# Editing a minibinder against a bacterial DUF1398 protein

A glycine sits among alanines on a helix of the target, a bacterial DUF1398 domain-containing protein. With no side chain of its own, it leaves the surface open to a neighbour's. Nearby are leucines, glutamines and arginines, and facing this site are the strands and loops of an 89-residue minibinder.

Target: MNAEQTAAIRACVAGSLAGTLQFPQIVQQLISIGVERYHADYSRQETTYYLTSGESLVVEVPHEAQPTAMEFSASAVEQAVRQSQRGEHSYRDFVRKTQAAGCVGYFVQLTGRRVIYFGRCGESHVELFPSASN

Starting binder: GKIKIEGIIPLFSKETEDGPIDLWYAMAYDDEDPEDEYDLIFLLQKTKDGKYKVKLIKVKDLEVEFLGEIIVEKKEDLKKEIEKFLNNQ

In silico complex, binder last:
């Protein structure tokens, strides 16, 4: 992975947190540099970006240690996602609320155009990207 | 030590009521402690007199901090002028 790819990934993370990049712009940037998917791991406080080449980059994304609920609530995950989409809470709030909903992390599948949120026992909630034209 | 920036890249331009704003990124670090690093977002907007207003935003550990604004004459001066500002904080 070259320095420009690393900088672009870090820029997408920072821009998201700063509220200066929107999700469609982040998707476009990550795809343009060869990222096929990324994984937010709440337990490790890391997000790992996977390139189509097989290369990967780990970015630290620290958050307050919070217990993850034993039961998974897809509806609570969905509510937290909608709050993020409306700009109603911070990413730190999103992580806390999804942990309270039993979520241990998520994959953003850029190629598959979906986000998959996971619970402790393999429960999942899928959020599809908005459809492109037709 | 001195704060340096590297990995300067433009990302995109967003139209606003006051004209386009360009988003740029750099990594900032202390040259005597390079592991003390953070992400720097800077928003670039052309002024009426042809200069650039640059808004500087620090991002570290999920925390976002507005560092300030500077005026830069030319895009070629961005690195120099931003480093000067960061080292006068």
């Amino acid at each position: 992975m070259n320095a420009e790819q690393t900088a672009a990934i870090r820029a997408c993370v920072a821009g998201s947190l700063a509220g200066t990049l929107q999700f469609p712009q982040i998707v476009q940037q990550l795809i343009s540099i060869g990222v096929e998917r990324y994984h937010a791991d709440y337990s490790r406080q890391e997000t790992t970006y996977y390139l189509t080449s097989g290369e990967s980059l780990v970015v630290e994304v620290p958050h307050e240690a919070q217990p993850t609920a034993m039961e998974f609530s897809a509806s609570a995950v969905e509510q937290a996602v909608r709050q993020s989409q409306r700009g109603e809470h911070s990413y730190r709030d999103f992580v806390r609320k999804t942990q309270a909903a039993g979520c241990v992390g998520y994959f953003v599948q850029l190629t598959g155009r979906r986000v998959i949120y996971f619970g402790r026992c393999g429960e999942s909630h899928v959020e599809l990207f908005p459809s492109a034209s037709n | 030590g001195k704060i340096k920036i590297e990995g300067i890249i433009p990302l995109f331009s967003k139209e606003t009521e006051d004209g386009p704003i360009d988003l740029w990124y750099a990594m900032a670090y202390d040259d005597e402690d390079p592991e003390d690093e953070y992400d720097l977002i800077f928003l670039l907007q052309k002024t009426k007199d042809g200069k650039y207003k640059v808004k500087l935003i620090k991002v570290k550990d999920l925390e976002v901090e507005f560092l300030g604004e500077i005026i830069v004459e030319k895009k070629e001066d961005l690195k120099k002028e931003i480093e000067k500002f960061l080292n006068n904080q």

All structures and binding outcomes here come from computation, and none has been measured. Edits are always to the binder, and each variant is compared with the template, the best design up to that point.

## Phe12Leu and Ile41Met

Here Phe12Leu and Ile41Met are examined, and predicted binding is greatly diminished. In the template, loop residue Phe12 rests on target Leu21 and Gln25, while Ile41 in strand 4 covers target Ala14 and Gly15. The variant cannot be placed reliably, so contacts offer no explanation. The template stays.

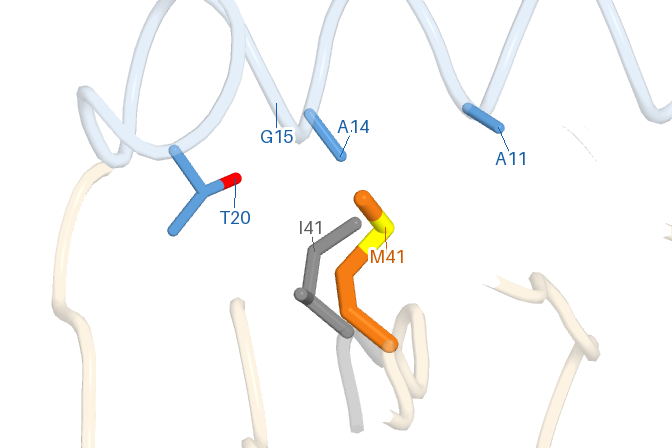
Ile41Met near target Ala11, Ala14, Gly15 and Thr20, with the old side chain gray, the new one orange and target residues blue. These views use one predicted model apiece and draw its polar contacts as dashes; the text goes by what most predictions agree on, which may be fewer bonds.

## Tyr25Phe and Leu43Val

Put simply, Tyr25Phe with Leu43Val is predicted to make the binder stick less tightly. In strand 3, Phe25 keeps the tyrosine's contacts with target Ala7, Arg10 and Ala11 and adds Ala14. In strand 4, the shorter Val43 only grazes target Thr20, which leucine covered. Either that shorter reach or the missing hydroxyl could be responsible, and neither edit is kept.

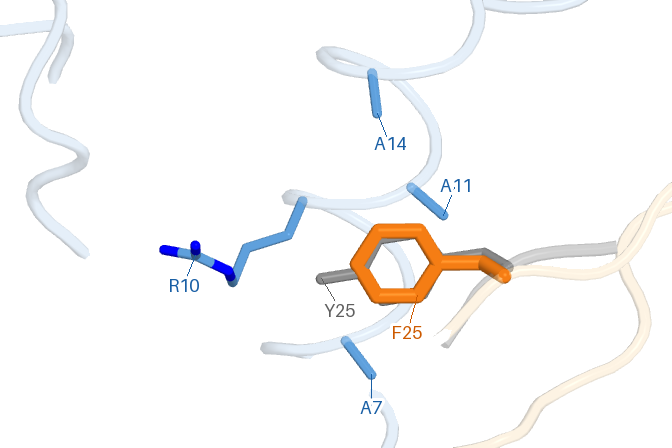
Tyr25Phe beside target Ala7, Arg10, Ala11 and Ala14.

## Leu11Asp and Tyr25Asp

The Leu11Asp, Tyr25Asp variant is built from the template and is predicted to be much the weaker binder. Leu11, in strand 2, and Tyr25 both lay against target Ala11, and their replacements yield no dependable complex. Carboxylates probably suit this surface poorly, since a methyl group cannot replace the water they shed. Both edits are dropped.

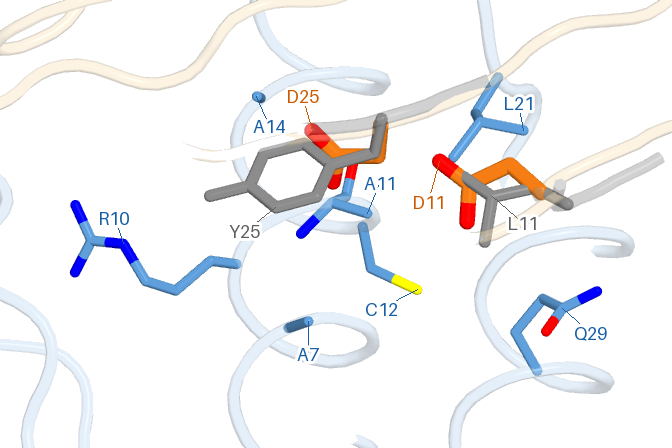
Leu11Asp and Tyr25Asp overlaid on the template's pose, near target Arg10, Ala11 and Gln29.

## Phe12Leu and Leu62Ala

Computationally, the binder carrying Phe12Leu and Leu62Ala binds more favorably than the template. Leu12 retains target Leu21 and Gln25. In another loop, Ala62 still meets target Leu17 and Pro62 but gives up Val61, His63 and Tyr91, and binder Asp61 loses its backbone hydrogen bond to target Arg92. Contact shrinks, so the gain is not obvious, though a smaller residue may let the binder settle more easily. This variant becomes the template.

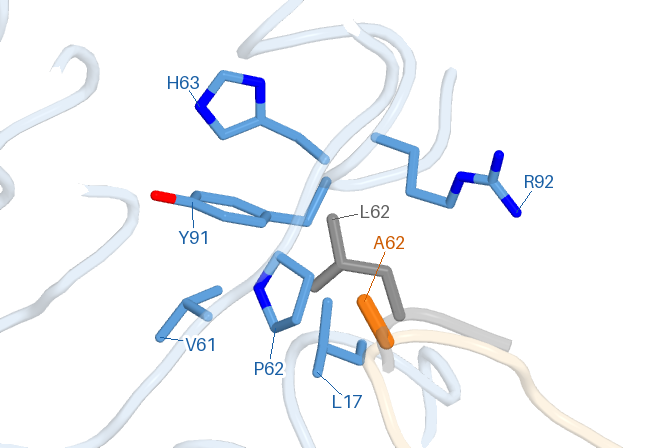
Leu62Ala beside target Leu17, Pro62, His63 and Tyr91.

## Leu23Pro and Ile41Met

For Leu23Pro with Ile41Met, the predicted effect on binding is favorable. Pro23, in strand 3, releases target Thr20 but keeps Leu21. Met41 extends from target Ala14 over Gly15 to Leu21, plausibly because a long, flexible side chain can follow the open surface at the glycine. Both edits are carried forward. Ile41Met fared badly in the first variant, so its effect appears to depend on the accompanying residues.

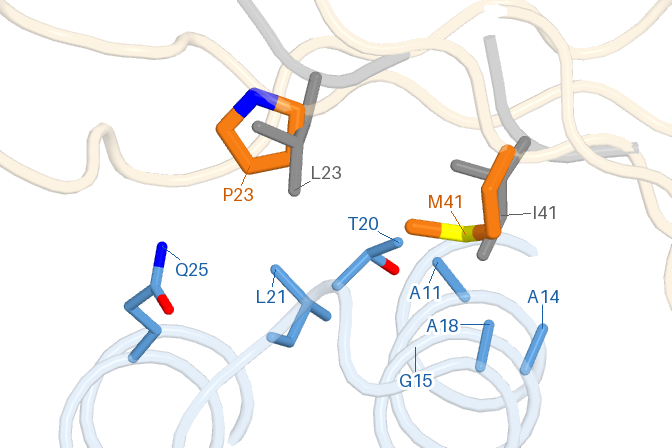
Leu23Pro and Ile41Met around target Ala14, Gly15, Thr20 and Leu21.

## Ile9Val and Leu12Tyr

Here Ile9Val and Leu12Tyr are examined, and modelled binding is essentially unaffected. In strand 2, Ile9 covered target Ala7 and Ala8, whereas valine just brushes Ala7. Tyr12 keeps leucine's contact with target Gln28 and backbone hydrogen bond to Gln25, adding packing and a backbone bond to Gln29. Loss and gain may cancel. The template is unchanged.

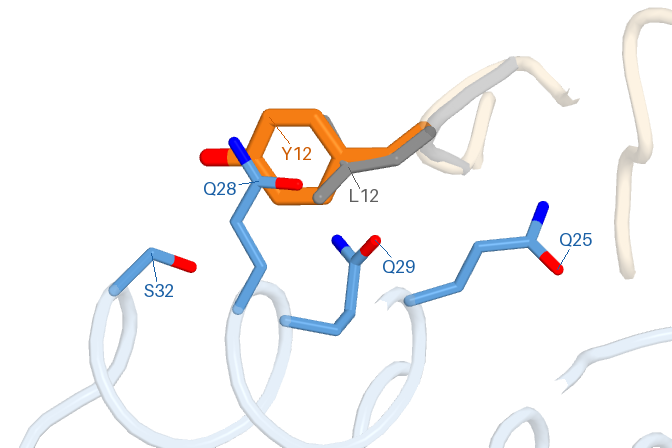
Leu12Tyr among target Gln25, Gln28, Gln29 and Ser32.

## Pro23Asp and Ala62Asp

Put simply, Pro23Asp with Ala62Asp is expected to loosen binding greatly. Asp23 lies against target Thr20 as well as Leu21, and Asp62 trades packing on target Leu17 and Pro62 for a salt bridge to Arg92. The ion pair seemingly cannot repay the lost nonpolar contact and the charge placed beside a leucine. Neither edit is retained.

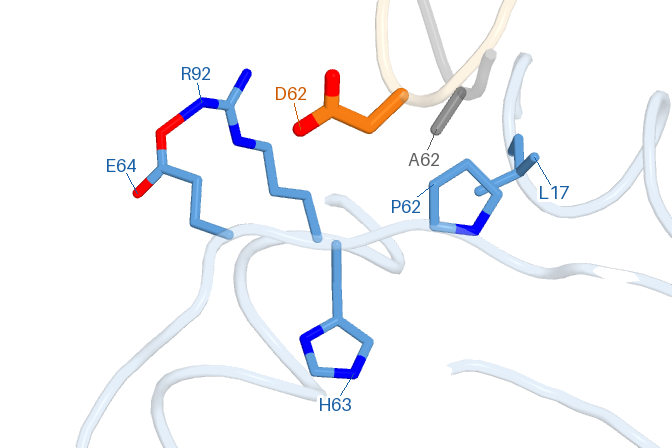
Ala62Asp near target Leu17, Pro62 and Arg92.

## Glu6Ile and Met41Ile

The variant with Glu6Ile and Met41Ile is predicted to be by far the weaker binder. Position 6, in strand 1, has no lasting target contact with either residue. Ile41 touches target Ala14 and Thr20 but misses Gly15 and Leu21. Losing methionine's reach is the likelier cause in this template, although Glu6Ile could affect the fold. The template stands.

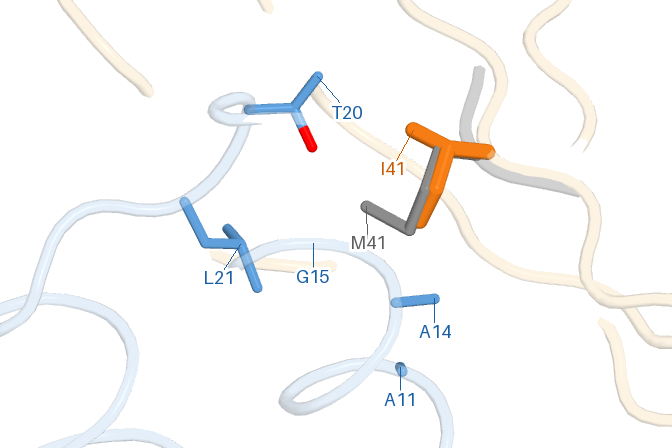
Met41Ile beside target Ala14, Gly15, Thr20 and Leu21.

## Leu12Phe and Pro23Leu

Computationally, the binder carrying Leu12Phe and Pro23Leu compares very unfavorably with the template. Both edits restore starting residues. Phe12 packs against target Leu21 and Gln25, losing the backbone hydrogen bond and Gln28, while Leu23 regains target Thr20. Binder Met41 loses target Leu21, suggesting that bulkier neighbours crowd it out. Both reversions are discarded.

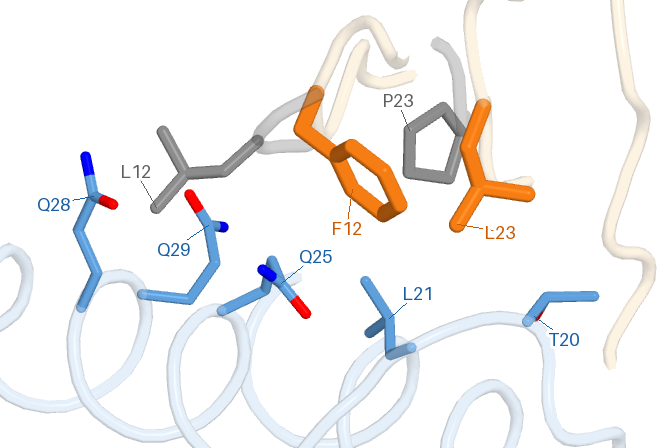
Leu12Phe and Pro23Leu near target Thr20, Leu21, Gln25 and Gln28.

## Leu11Trp and Pro23Met

For Leu11Trp with Pro23Met, the predicted effect is strongly unfavorable. Trp11 keeps target Ala11, Leu21 and Gln29, adding Cys12 and a hydrogen bond to Gln29, and Met23 adds target Thr20. However, binder Ile9 loses target Ala8, and binder Leu12 loses Gln25 and Gln28. The extra bulk may displace its neighbours, so the new contacts come at a price. The template stays.

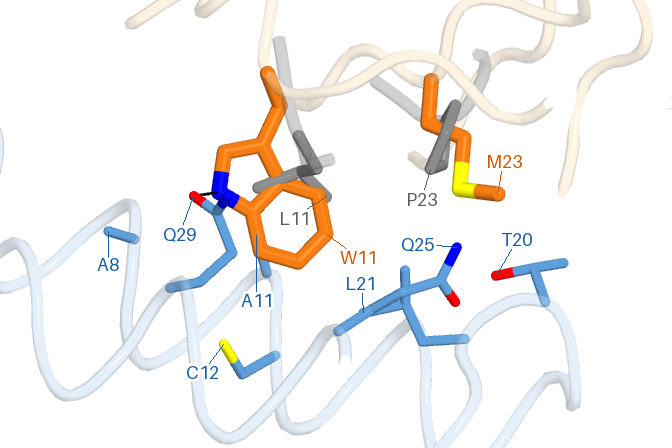
Leu11Trp and Pro23Met around target Ala11, Cys12, Thr20, Leu21 and Gln29.

## Pro10Lys and Leu43Phe

Here Pro10Lys and Leu43Phe are examined, and predicted binding is enhanced. Binder position 10, in strand 2, makes no persistent target contact before or after, and Phe43 lies on target Thr20 as leucine did. The contacts do not explain the gain. The ring may cover the threonine better, or removing proline may regularize the strand. Both edits enter the template.

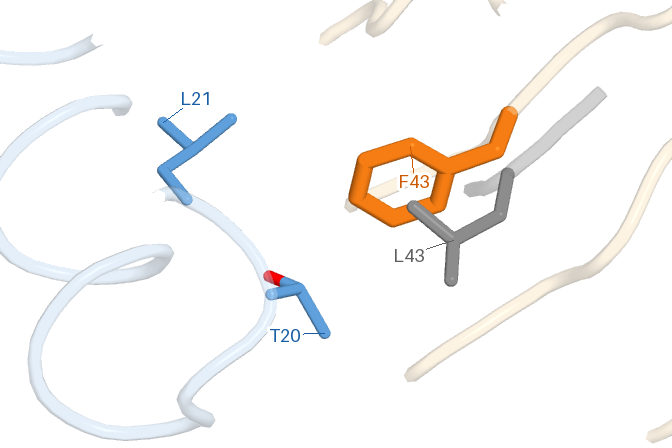
Leu43Phe beside target Thr20 and Leu21.

## Leu11Tyr and Asp61Asn

Put simply, Leu11Tyr with Asp61Asn is predicted to make the binder stick far less tightly. Leu11 now fits against target Ala8, Ala11 and Gln29, while loop residue Asp61 scarcely reaches target Pro62. No reliable complex emerges. The tyrosine is the likelier culprit, perhaps too large for leucine's place. Neither edit is kept.

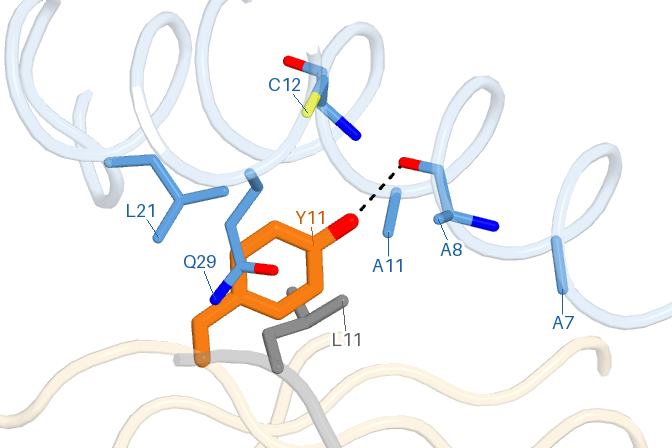
Leu11Tyr near target Ala8, Ala11, Leu21 and Gln29.

## Leu11Ala and Leu12Val

Built from the same template, the Leu11Ala, Leu12Val variant is the much weaker binder in the model, with no trustworthy placement. The original leucines span target Ala8, Ala11, Gln28 and Gln29, with a backbone hydrogen bond from Leu12 to Gln29. Shortening both probably strips away too much packing. The template keeps its leucines.

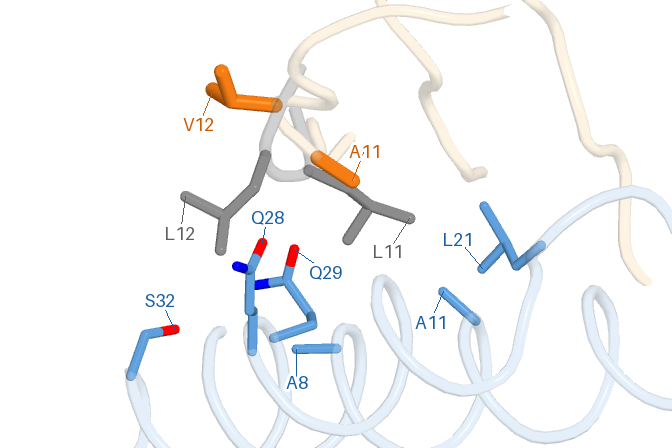
Leu11Ala and Leu12Val overlaid on the template's pose, near target Ala8, Ala11, Gln28 and Gln29.

## Leu12Tyr and Phe43Ile

Computationally, the binder carrying Leu12Tyr and Phe43Ile binds comparably to the template. Tyr12 preserves leucine's contacts, adding target Ser32 and a backbone hydrogen bond to Gln25. Ile43 still covers target Thr20, and binder Asp39 regains the starting design's salt bridge to target Arg10. Both positions seem to allow some variety, but the extra contacts bring no clear benefit and the template stays.

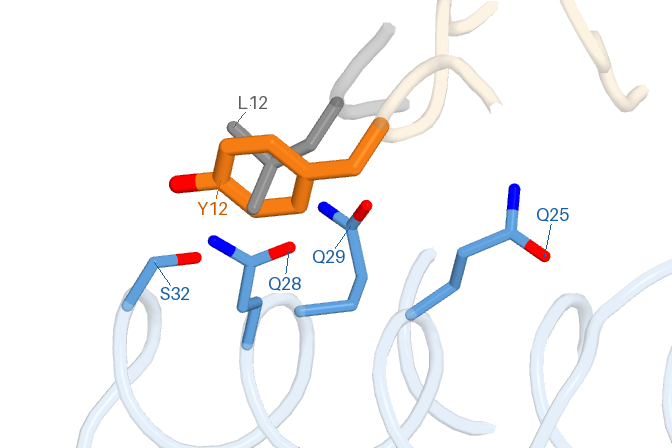
Leu12Tyr beside target Gln25, Gln28, Gln29 and Ser32.

## Leu11Asn and Asp39Phe

For Leu11Asn with Asp39Phe, the modelled effect is strongly unfavorable, and the binder's position becomes uncertain. Asparagine puts a polar amide where leucine met target Ala8 and Ala11. In strand 4, Asp39 lay on target Ala14, and phenylalanine adds bulk while removing a charge that could pair with Arg10. Either change could hurt, and both are dropped.

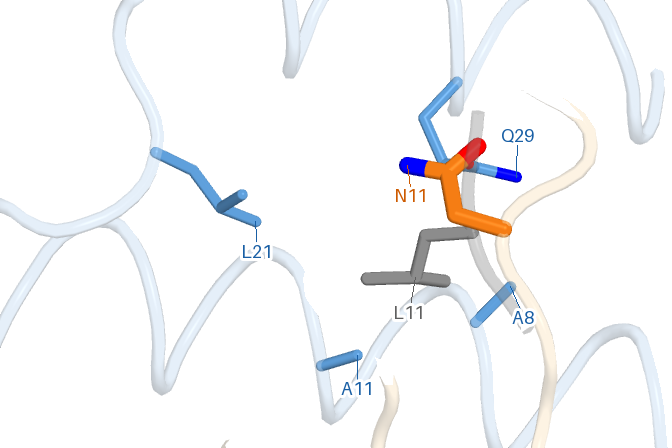
Leu11Asn overlaid on the template's pose, near target Ala8, Ala11, Leu21 and Gln29.

## Leu11Ala and Tyr25Phe

Here Leu11Ala and Tyr25Phe are examined, and predicted binding is greatly diminished. Leu11 and Tyr25 together covered target Ala7, Ala8, Arg10 and Ala11, and the variant has no convincing bound arrangement. Tyr25Phe earlier came with a smaller loss, which points toward Leu11Ala without isolating it. The template is retained.

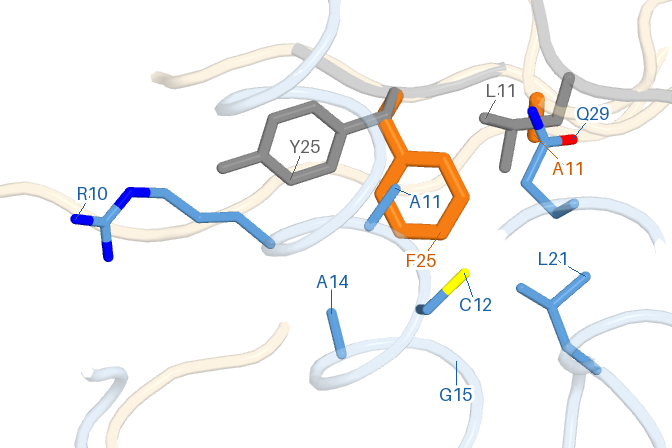
Leu11Ala and Tyr25Phe overlaid on the template's pose, near target Arg10, Ala11, Ala14 and Gln29.

## The final design

The best design carries Pro10Lys, Phe12Leu, Leu23Pro, Ile41Met, Leu43Phe and Leu62Ala. It is predicted to bind far better than the starting binder, with a confidently modelled interface.

Final binder: GKIKIEGIIKLLSKETEDGPIDPWYAMAYDDEDPEDEYDLMFFLQKTKDGKYKVKLIKVKDAEVEFLGEIIVEKKEDLKKEIEKFLNNQ

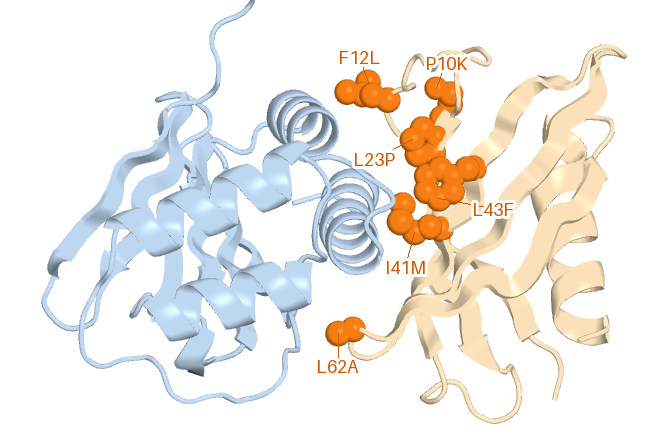
The final complex, with the target pale blue, the binder pale orange and side chains that differ from the start as orange spheres.

## What this target wants

The predictions favor well-fitted, largely nonpolar cover for the target's alanine-rich helix, though paired edits leave individual contributions uncertain. Binder Ile9, Leu11 and Tyr25 cover the stretch from target Ala7 to Ala11. Leucine looks especially important at position 11, since every variant with a smaller, polar or aromatic replacement does far worse.

Around target Gly15 and Leu21, the predictions favor flexible Met41 together with compact Pro23. Binder position 12 accepts leucine or tyrosine against the target's glutamines, and position 43 accepts phenylalanine or isoleucine over target Thr20. Small, uncharged Ala62 suits target Leu17 and Pro62, while binder Asp39, Val59 and Val64 complete the cover of target Ala14, Leu17 and Ala18.

The models argue against putting new charges on nonpolar patches, replacing binder Leu11 or Pro23, and adding a salt bridge or hydrogen bond at the expense of neighbouring packing.